The binder covers an exposed strand, its following loop and a neighbouring, largely hydrophobic patch on a restriction endonuclease from Archangium. This 91-residue minibinder pairs its first strand with the target's and lays its second helix across the patch.

Target: MSRIGRGWGSGGGAVYVDGLSCLVECKHWREPVDFSPIAKFKVRVDRRPPAALGLMFSVKGFTEPALREAYAQPLRNVLLWDGRDVSLAVRGGMRAALGAKWRKAVEEAQVDYELKAEDFP

Starting binder: MYIQIHFTIEIDDDDDDKFPQITISYSDDNVNIEIYDKNGNKFNSDEIKELIEYIGYYLETSSFDDLDSEALFFPLTILLLMLDLILDIVR

Folding the sequences together gives this model.
């Protein structure tokens, strides 16, 4: 049984709340992002009101060690996006993209879920 | 309904580089965008409108496979995605 709020899963796959505070960090680096920048960003997100959500975008993605460390996070308030995720969101819409990534983070503790074409209507 | 999104942009492994700080907020059926340069000076509404239109033009005419060749393309694309998100949510 889904714990998703009323209408979330049926609303086109997007997740939203009636009051959203979002931090967005865009890394246009030549190298994949390691865990230290993720941890630094999480501290900034955690310093905001309890409803804050962090979105970290890295064009070259994240190192394998960084993703392993991110899997152990106790809070699913930071979502990790790479260049492929961005490309799919441009084509398919950010609401559906966010819904799919949020659902994986909430339901499967997977904050680095890679978007797929089938995540979009 | 109230939505607020804050952006931090970093290019080329520069920690703590102060690129434009961007706040998008939605309340009372209004979308407000505040952009500050690295010196703390606020962009005026015409500058913001031109930036958003510029991003839209490039997204229609460019391939994302070229993200590595455009230092500002990736952050500006994400700004547009978040604006589209707000507009989609509030509709």
């Amino acid at each position: 049984m889904s714990r998703i709020g009323r209408g979330w899963g049926s609303g086109g796959g997007a997740v939203y709340v009636d009051g959203l505070s979002c931090l967005v960090e865009c890394k246009h680096w030549r190298e994949p992002v390691d865990f230290s920048p993720i941890a630094k960003f999480k501290v900034r997100v955690d310093r905001r009101p309890p409803a804050a959500l962090g979105l970290m975008f890295s064009v070259k993605g994240f190192t394998e060690p960084a993703l392993r460390e991110a899997y152990a996070q106790p809070l699913r308030n930071v979502l990790l996006w790479d260049g492929r995720d961005v490309s799919l969101a441009v084509r398919g819409g950010m609401r559906a993209a966010l819904g799919a990534k949020w659902r994986k983070a909430v339901e499967e503790a997977q904050v680095d879920y890679e978007l797929k074409a089938e995540d979009f209507p | 309904m109230y939505i607020q999104i804050h952006f931090t942009i970093e290019i080329d492994d520069d920690d703590d580089d102060k690129f434009p700080q961007i706040t998008i907020s939605y309340s009372d059926d209004n979308v407000n965008i505040e952009i500050y340069d690295k010196n703390g000076n606020k962009f005026n509404s015409d500058e913001i409108k031109e930036l958003i239109e510029y991003i839209g033009y490039y997204l229609e005419t460019s391939s994302f496979d070229d993200l590595d060749s455009e230092a500002l393309f990736f952050p500006l694309t994400i700004l547009l995605l978040m604006l589209d998100l707000i507009l989609d949510i509030v509709r």

All structures and shifts in binding here are computed, and none has been checked by measurement. Each mutant is compared with the parent sequence, the best design up to that point. Changed residues belong to the binder, and the residues they touch belong to the target.

## Positions 5 and 75

Should I5L/P75L be avoided? Strand residue I5 has no steady contact, while P75 in the second helix rests against C26.

Result: Yes, predicted binding drops. L5 reaches C22, but L75 leaves C26 and the pose shifts, costing hydrogen bonds to the target's H28. Proline's compact ring may fit here better than leucine.

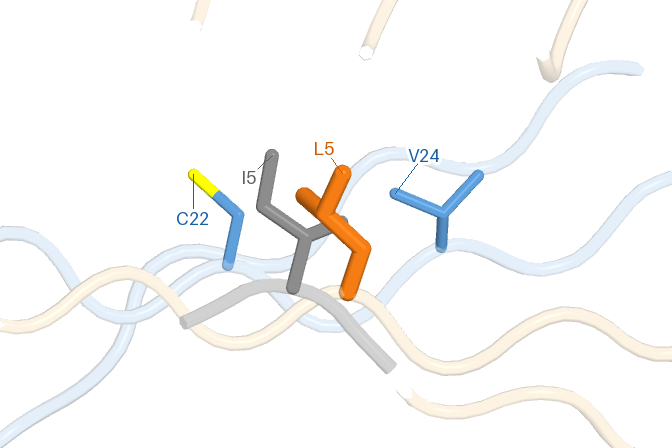
I5L beside target C22 and V24, with the old side chain gray, the new one orange and the target's residues blue. Throughout, dashed lines are the polar contacts of just the one model drawn; the description keeps to bonds found in a majority of the models.

## Positions 8 and 67

Does T8S/L67F make a stronger binder, a weaker one, or no difference? Strand residue T8 pairs with V24 through its backbone, and loop residue L67 grazes V59.

Result: A stronger binder is predicted, and this becomes the parent sequence. In a shifted pose, S8 also pairs with C26, while F67 contacts H28, W29, R30, V59 and K60. The aromatic ring probably covers these loops better, though either change could be responsible.

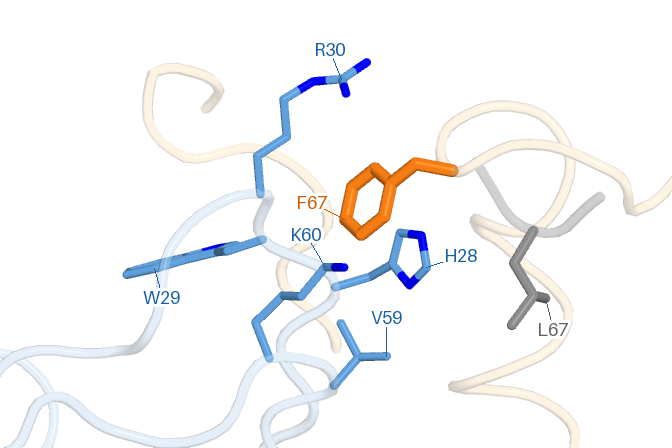
L67F near target H28, W29, R30, V59 and K60, with the old binder laid onto the new pose.

## Positions 7 and 10

Can F7I/E10N out-bind the parent sequence? On the strand, F7 touches V24 and C26, and E10 forms a salt bridge with K27 but lies near the negative E25.

Result: Yes, by prediction it can, and both changes are kept. I7 retains V24, while N10 hydrogen-bonds to K27 and W29. A shorter polar side chain may suit this spot.

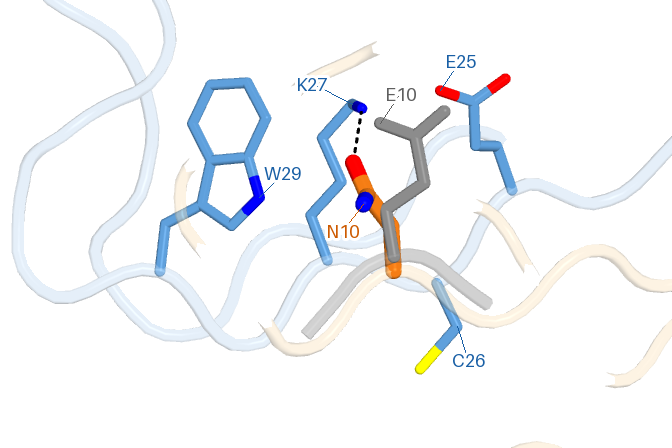
E10N with target E25, C26, K27 and W29.

## Positions 3 and 89

Is I3T/I89M a pair to avoid? Strand residue I3 leans on L20, and I89, late in the second helix, only brushes L20 and R95.

Result: Yes, modelled binding falls sharply. T3 still touches L20 and M89 reaches W8, V17 and L20, but the binder's Y2 and N10 lose hydrogen bonds. Threonine may be too polar a partner for L20.

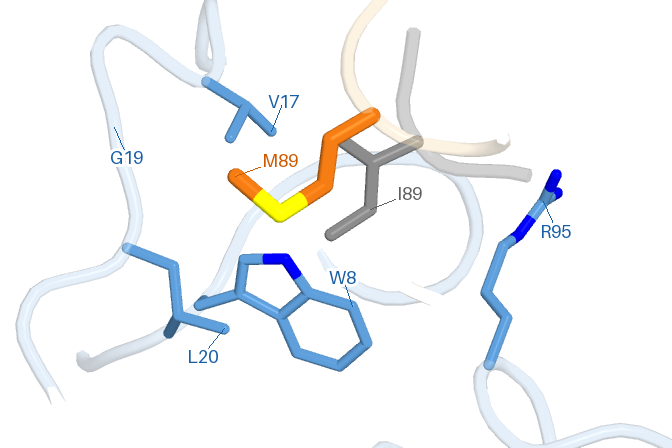
I89M with target W8, V17, L20 and R95.

## Positions 67 and 88

Where does F67I/D88Y belong: stronger, weaker or unchanged? F67 spans H28 to R30, V59 and K60, while D88 in the second helix forms a salt bridge with R95.

Result: Weaker, in the prediction. I67 moves to G83 and V86, and Y88 hydrogen-bonds to R95 without the charge pairing. Losing either the ring or the charge could account for it.

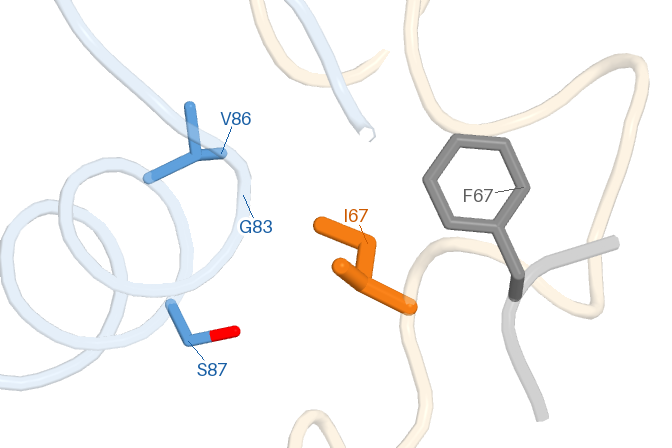
F67I near target G83, V86 and S87, with the old binder laid onto the new pose.

## Positions 59 and 71

Can L59R/A71P beat the parent sequence? L59 in the first helix has no lasting contact, and loop residue A71 barely meets H28.

Result: Yes, it is predicted to, and it becomes the new parent. R59 makes no steady contact either, but P71's backbone hydrogen-bonds to H28, and the binder's F64 gains a bond to S87. Proline may steady the loop, although its effect cannot be separated from arginine's.

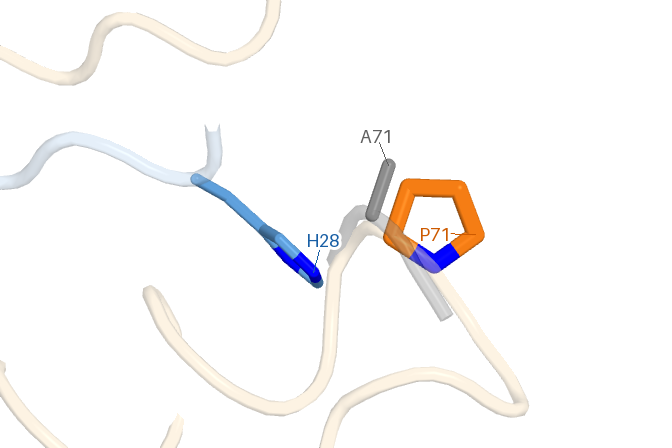
A71P beside target H28.

## Positions 64 and 81

Should F64E/L81M be avoided? Loop residue F64 lies on V90 with a backbone bond to S87, and helix residue L81 touches A89, V90 and M94.

Result: Yes, computed binding declines. M81 adds F57, but E64 loses the S87 bond. It also sets a charge against the hydrophobic V90, a plausible cost.

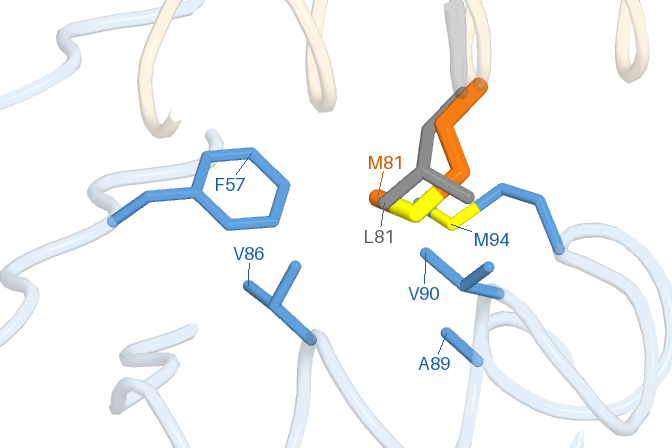
L81M among target F57, V86, A89, V90 and M94.

## Positions 4 and 10

Is Q4E/N10D stronger, weaker or no different? Q4 pairs with the backbone of L20 and C22, and N10 hydrogen-bonds to K27 and W29.

Result: Essentially no different in the model, so the parent stays. E4 keeps the pairing, which needs no particular side chain. D10 holds W29 and gains a salt bridge with K27, perhaps offset by repulsion from E25.

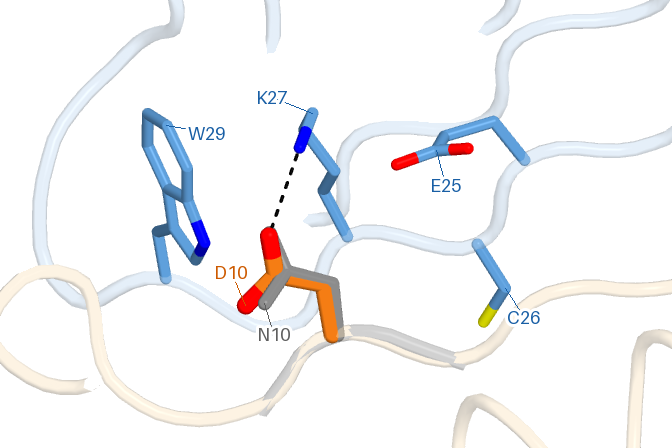
N10D with target E25, C26, K27 and W29.

## Positions 5 and 12

Can I5T/D12S out-bind the parent sequence? I5 now rests on C22, and loop residue D12 has a backbone hydrogen bond with W29.

Result: No, it is predicted to fall far short. The strand slips by about two residues, so T5 meets L20 and S12 pairs with C26 and H28. This altered register probably fits less well.

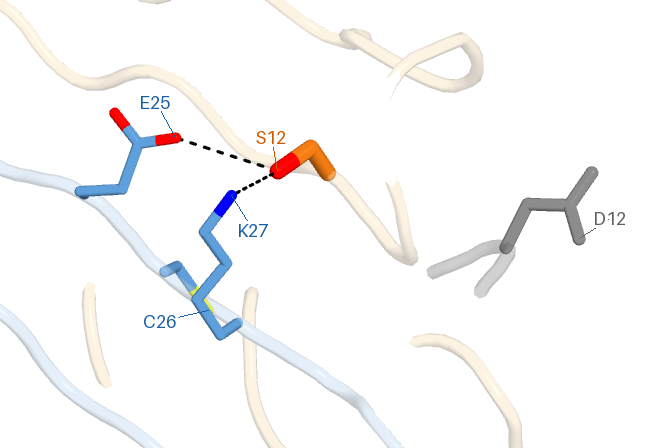
D12S near target E25, C26 and K27, with the old binder laid onto the new pose.

## Positions 78 and 89

Is I78L/I89V best left out? In the second helix, I78 sits against C26, F57 and V86, and I89 now touches Y16.

Result: Yes, expected binding drops. L78 keeps the same partners, but the shorter V89 loses Y16, and the binder's F74 loses K27. Reduced reach at 89 or altered branching at 78 may loosen the fit.

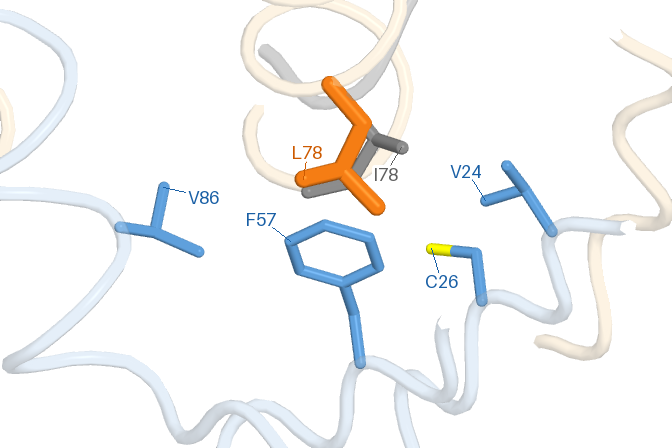
I78L among target V24, C26, F57 and V86.

## Positions 67 and 81

Which describes F67W/L81I: stronger, weaker or unchanged? F67 now lies on V59 and V86, and L81 on A89, V90 and M94.

Result: About unchanged by prediction, and the parent stays. W67 keeps the same partners, and I81 adds F57 while the binder's M82 loses F57 and M94. Similar hydrophobic side chains seem to redistribute the packing without improving it.

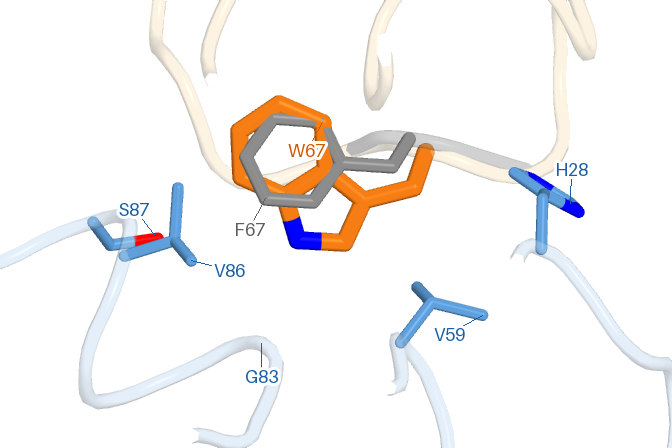
F67W with target H28, V59, G83, V86 and S87.

## Positions 64 and 85

Can F64P/L85I bind better than the parent sequence? F64 contacts S87 and V90, and helix residue L85 nestles against M94, R95 and L98.

Result: No, its modelled binding is much weaker. P64 loses the S87 bond, I85 loses R95, and the binder's M82 lets go of F57 and M94. Proline may distort the loop, or isoleucine's branching near the backbone may upset helix packing.

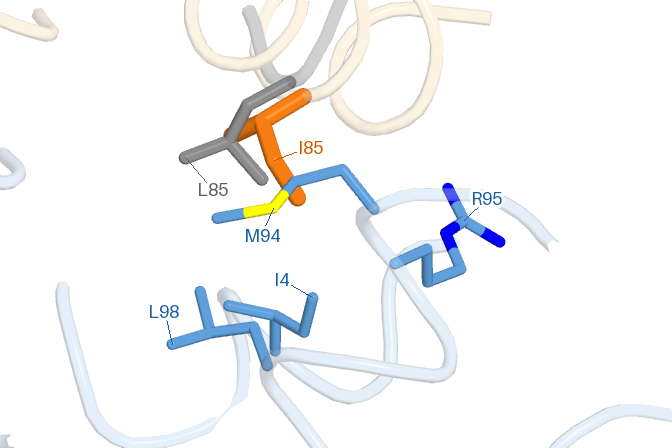
L85I with target M94, R95 and L98.

## Positions 10 and 11

Should N10D/I11V be avoided? N10 bonds to K27 and W29, while loop residue I11 only skims H28 and W29.

Result: Not necessarily; it is predicted to be neutral and is not carried forward. D10 again sits between the attraction of K27 and the repulsion of E25, and V11 remains peripheral. Asparagine and aspartate appear interchangeable here, so removing charge is unlikely to explain the earlier gain with F7I/E10N.

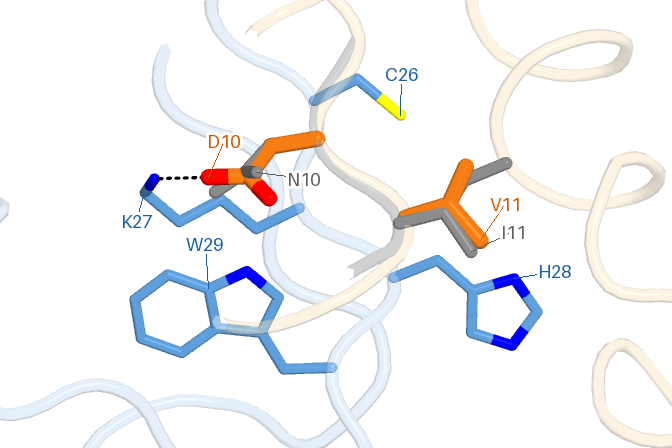
N10D/I11V with target C26, K27, H28 and W29.

## Positions 13 and 85

Does D13E/L85K count as stronger, weaker or unchanged? Loop residue D13 touches W29 and forms a salt bridge with R30, and L85 contacts M94, R95 and L98.

Result: Far weaker, as computed. The pose shifts, E13 loses R30, and K85 keeps only M94. Lysine probably suits this site poorly, bringing positive charge to hydrophobic residues beside R95.

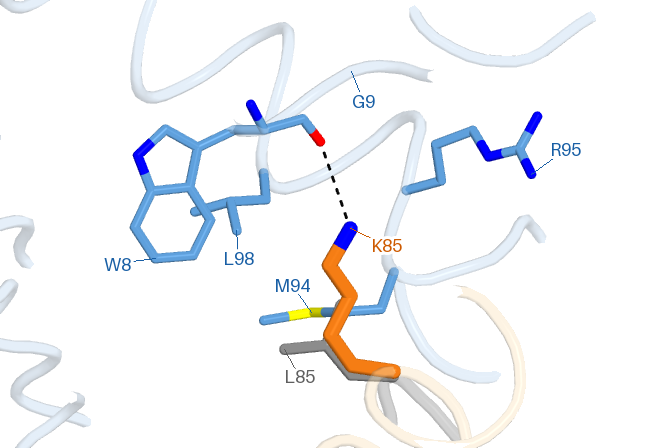
L85K with target W8, M94, R95 and L98.

## Positions 8 and 74

Can S8K/F74H outdo the parent sequence? S8 now hydrogen-bonds to R44, and helix residue F74 is surrounded by C26 to H28, F57 to V59, and V86.

Result: No, predicted binding is far lower. K8 puts a like charge near R44, H74 has no steady contact, and the binder's F73 takes over part of its site as the pose shifts. Repulsion and the loss of a hydrophobic anchor may both contribute.

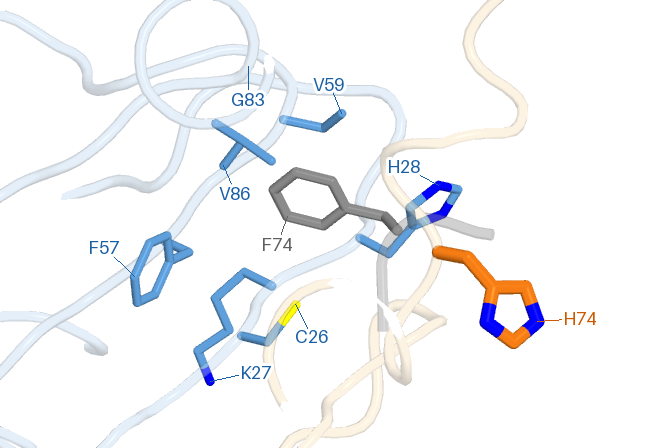
F74H with target C26, H28, F57, V59 and V86.

## Positions 12 and 78

Is D12L/I78R one to avoid? D12 has its backbone bond with W29, and I78 lies against C26, F57 and V86.

Result: Yes, predicted binding drops steeply. No reliable pose emerges, so new contacts cannot be assigned. Forcing a charged arginine into the hydrophobic centre is a likely cause, though D12L may share the blame.

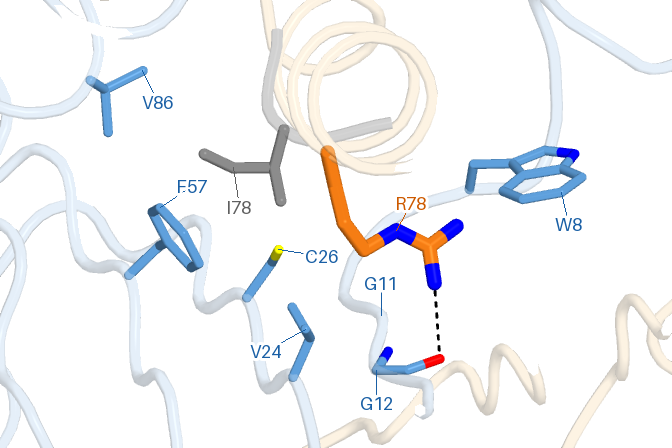
I78R with target V24, C26, F57 and V86.

## What the target wants

The best design carries F7I/T8S/E10N/L59R/L67F/A71P. It is predicted to bind far better than the start, with a confidently modelled interface.

Final binder: MYIQIHISINIDDDDDDKFPQITISYSDDNVNIEIYDKNGNKFNSDEIKELIEYIGYYRETSSFDDFDSEPLFFPLTILLLMLDLILDIVR

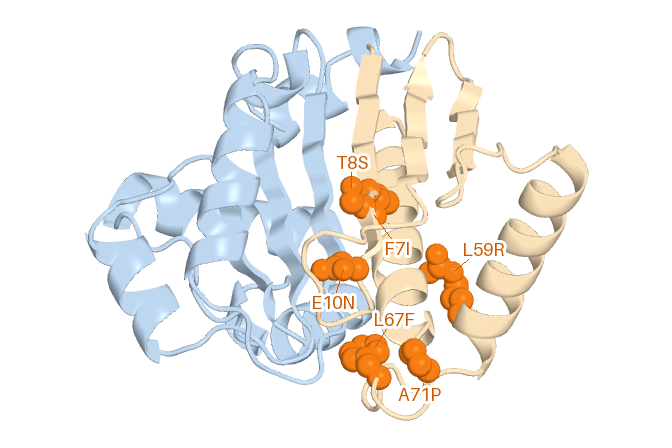
The final complex, with the target pale blue, the binder pale orange and side chains that differ from the start as orange spheres.

Because changes came in pairs, single-position preferences are inferences. The predictions favor a binder strand whose residues 2 to 10 pair in register with target L20 to H28. That strand suits isoleucine at 3, 5 and 7, serine at 8 near the target's R44, and asparagine or aspartate at 10 near its K27 and W29. Aspartate at 13 complements the target's R30.

In the binder's loop before the second helix, they favor phenylalanine at 64, an aromatic ring at 67 and proline at 71. The helix carries the hydrophobic contact through F74, P75, I78, L81, M82 and L85, with some latitude at 81.

The predictions argue against charged or polar side chains in that hydrophobic face, positive charge near the target's R44, and changes that shift the strand's register. Even conservative swaps at binder positions 78 and 85 call for caution.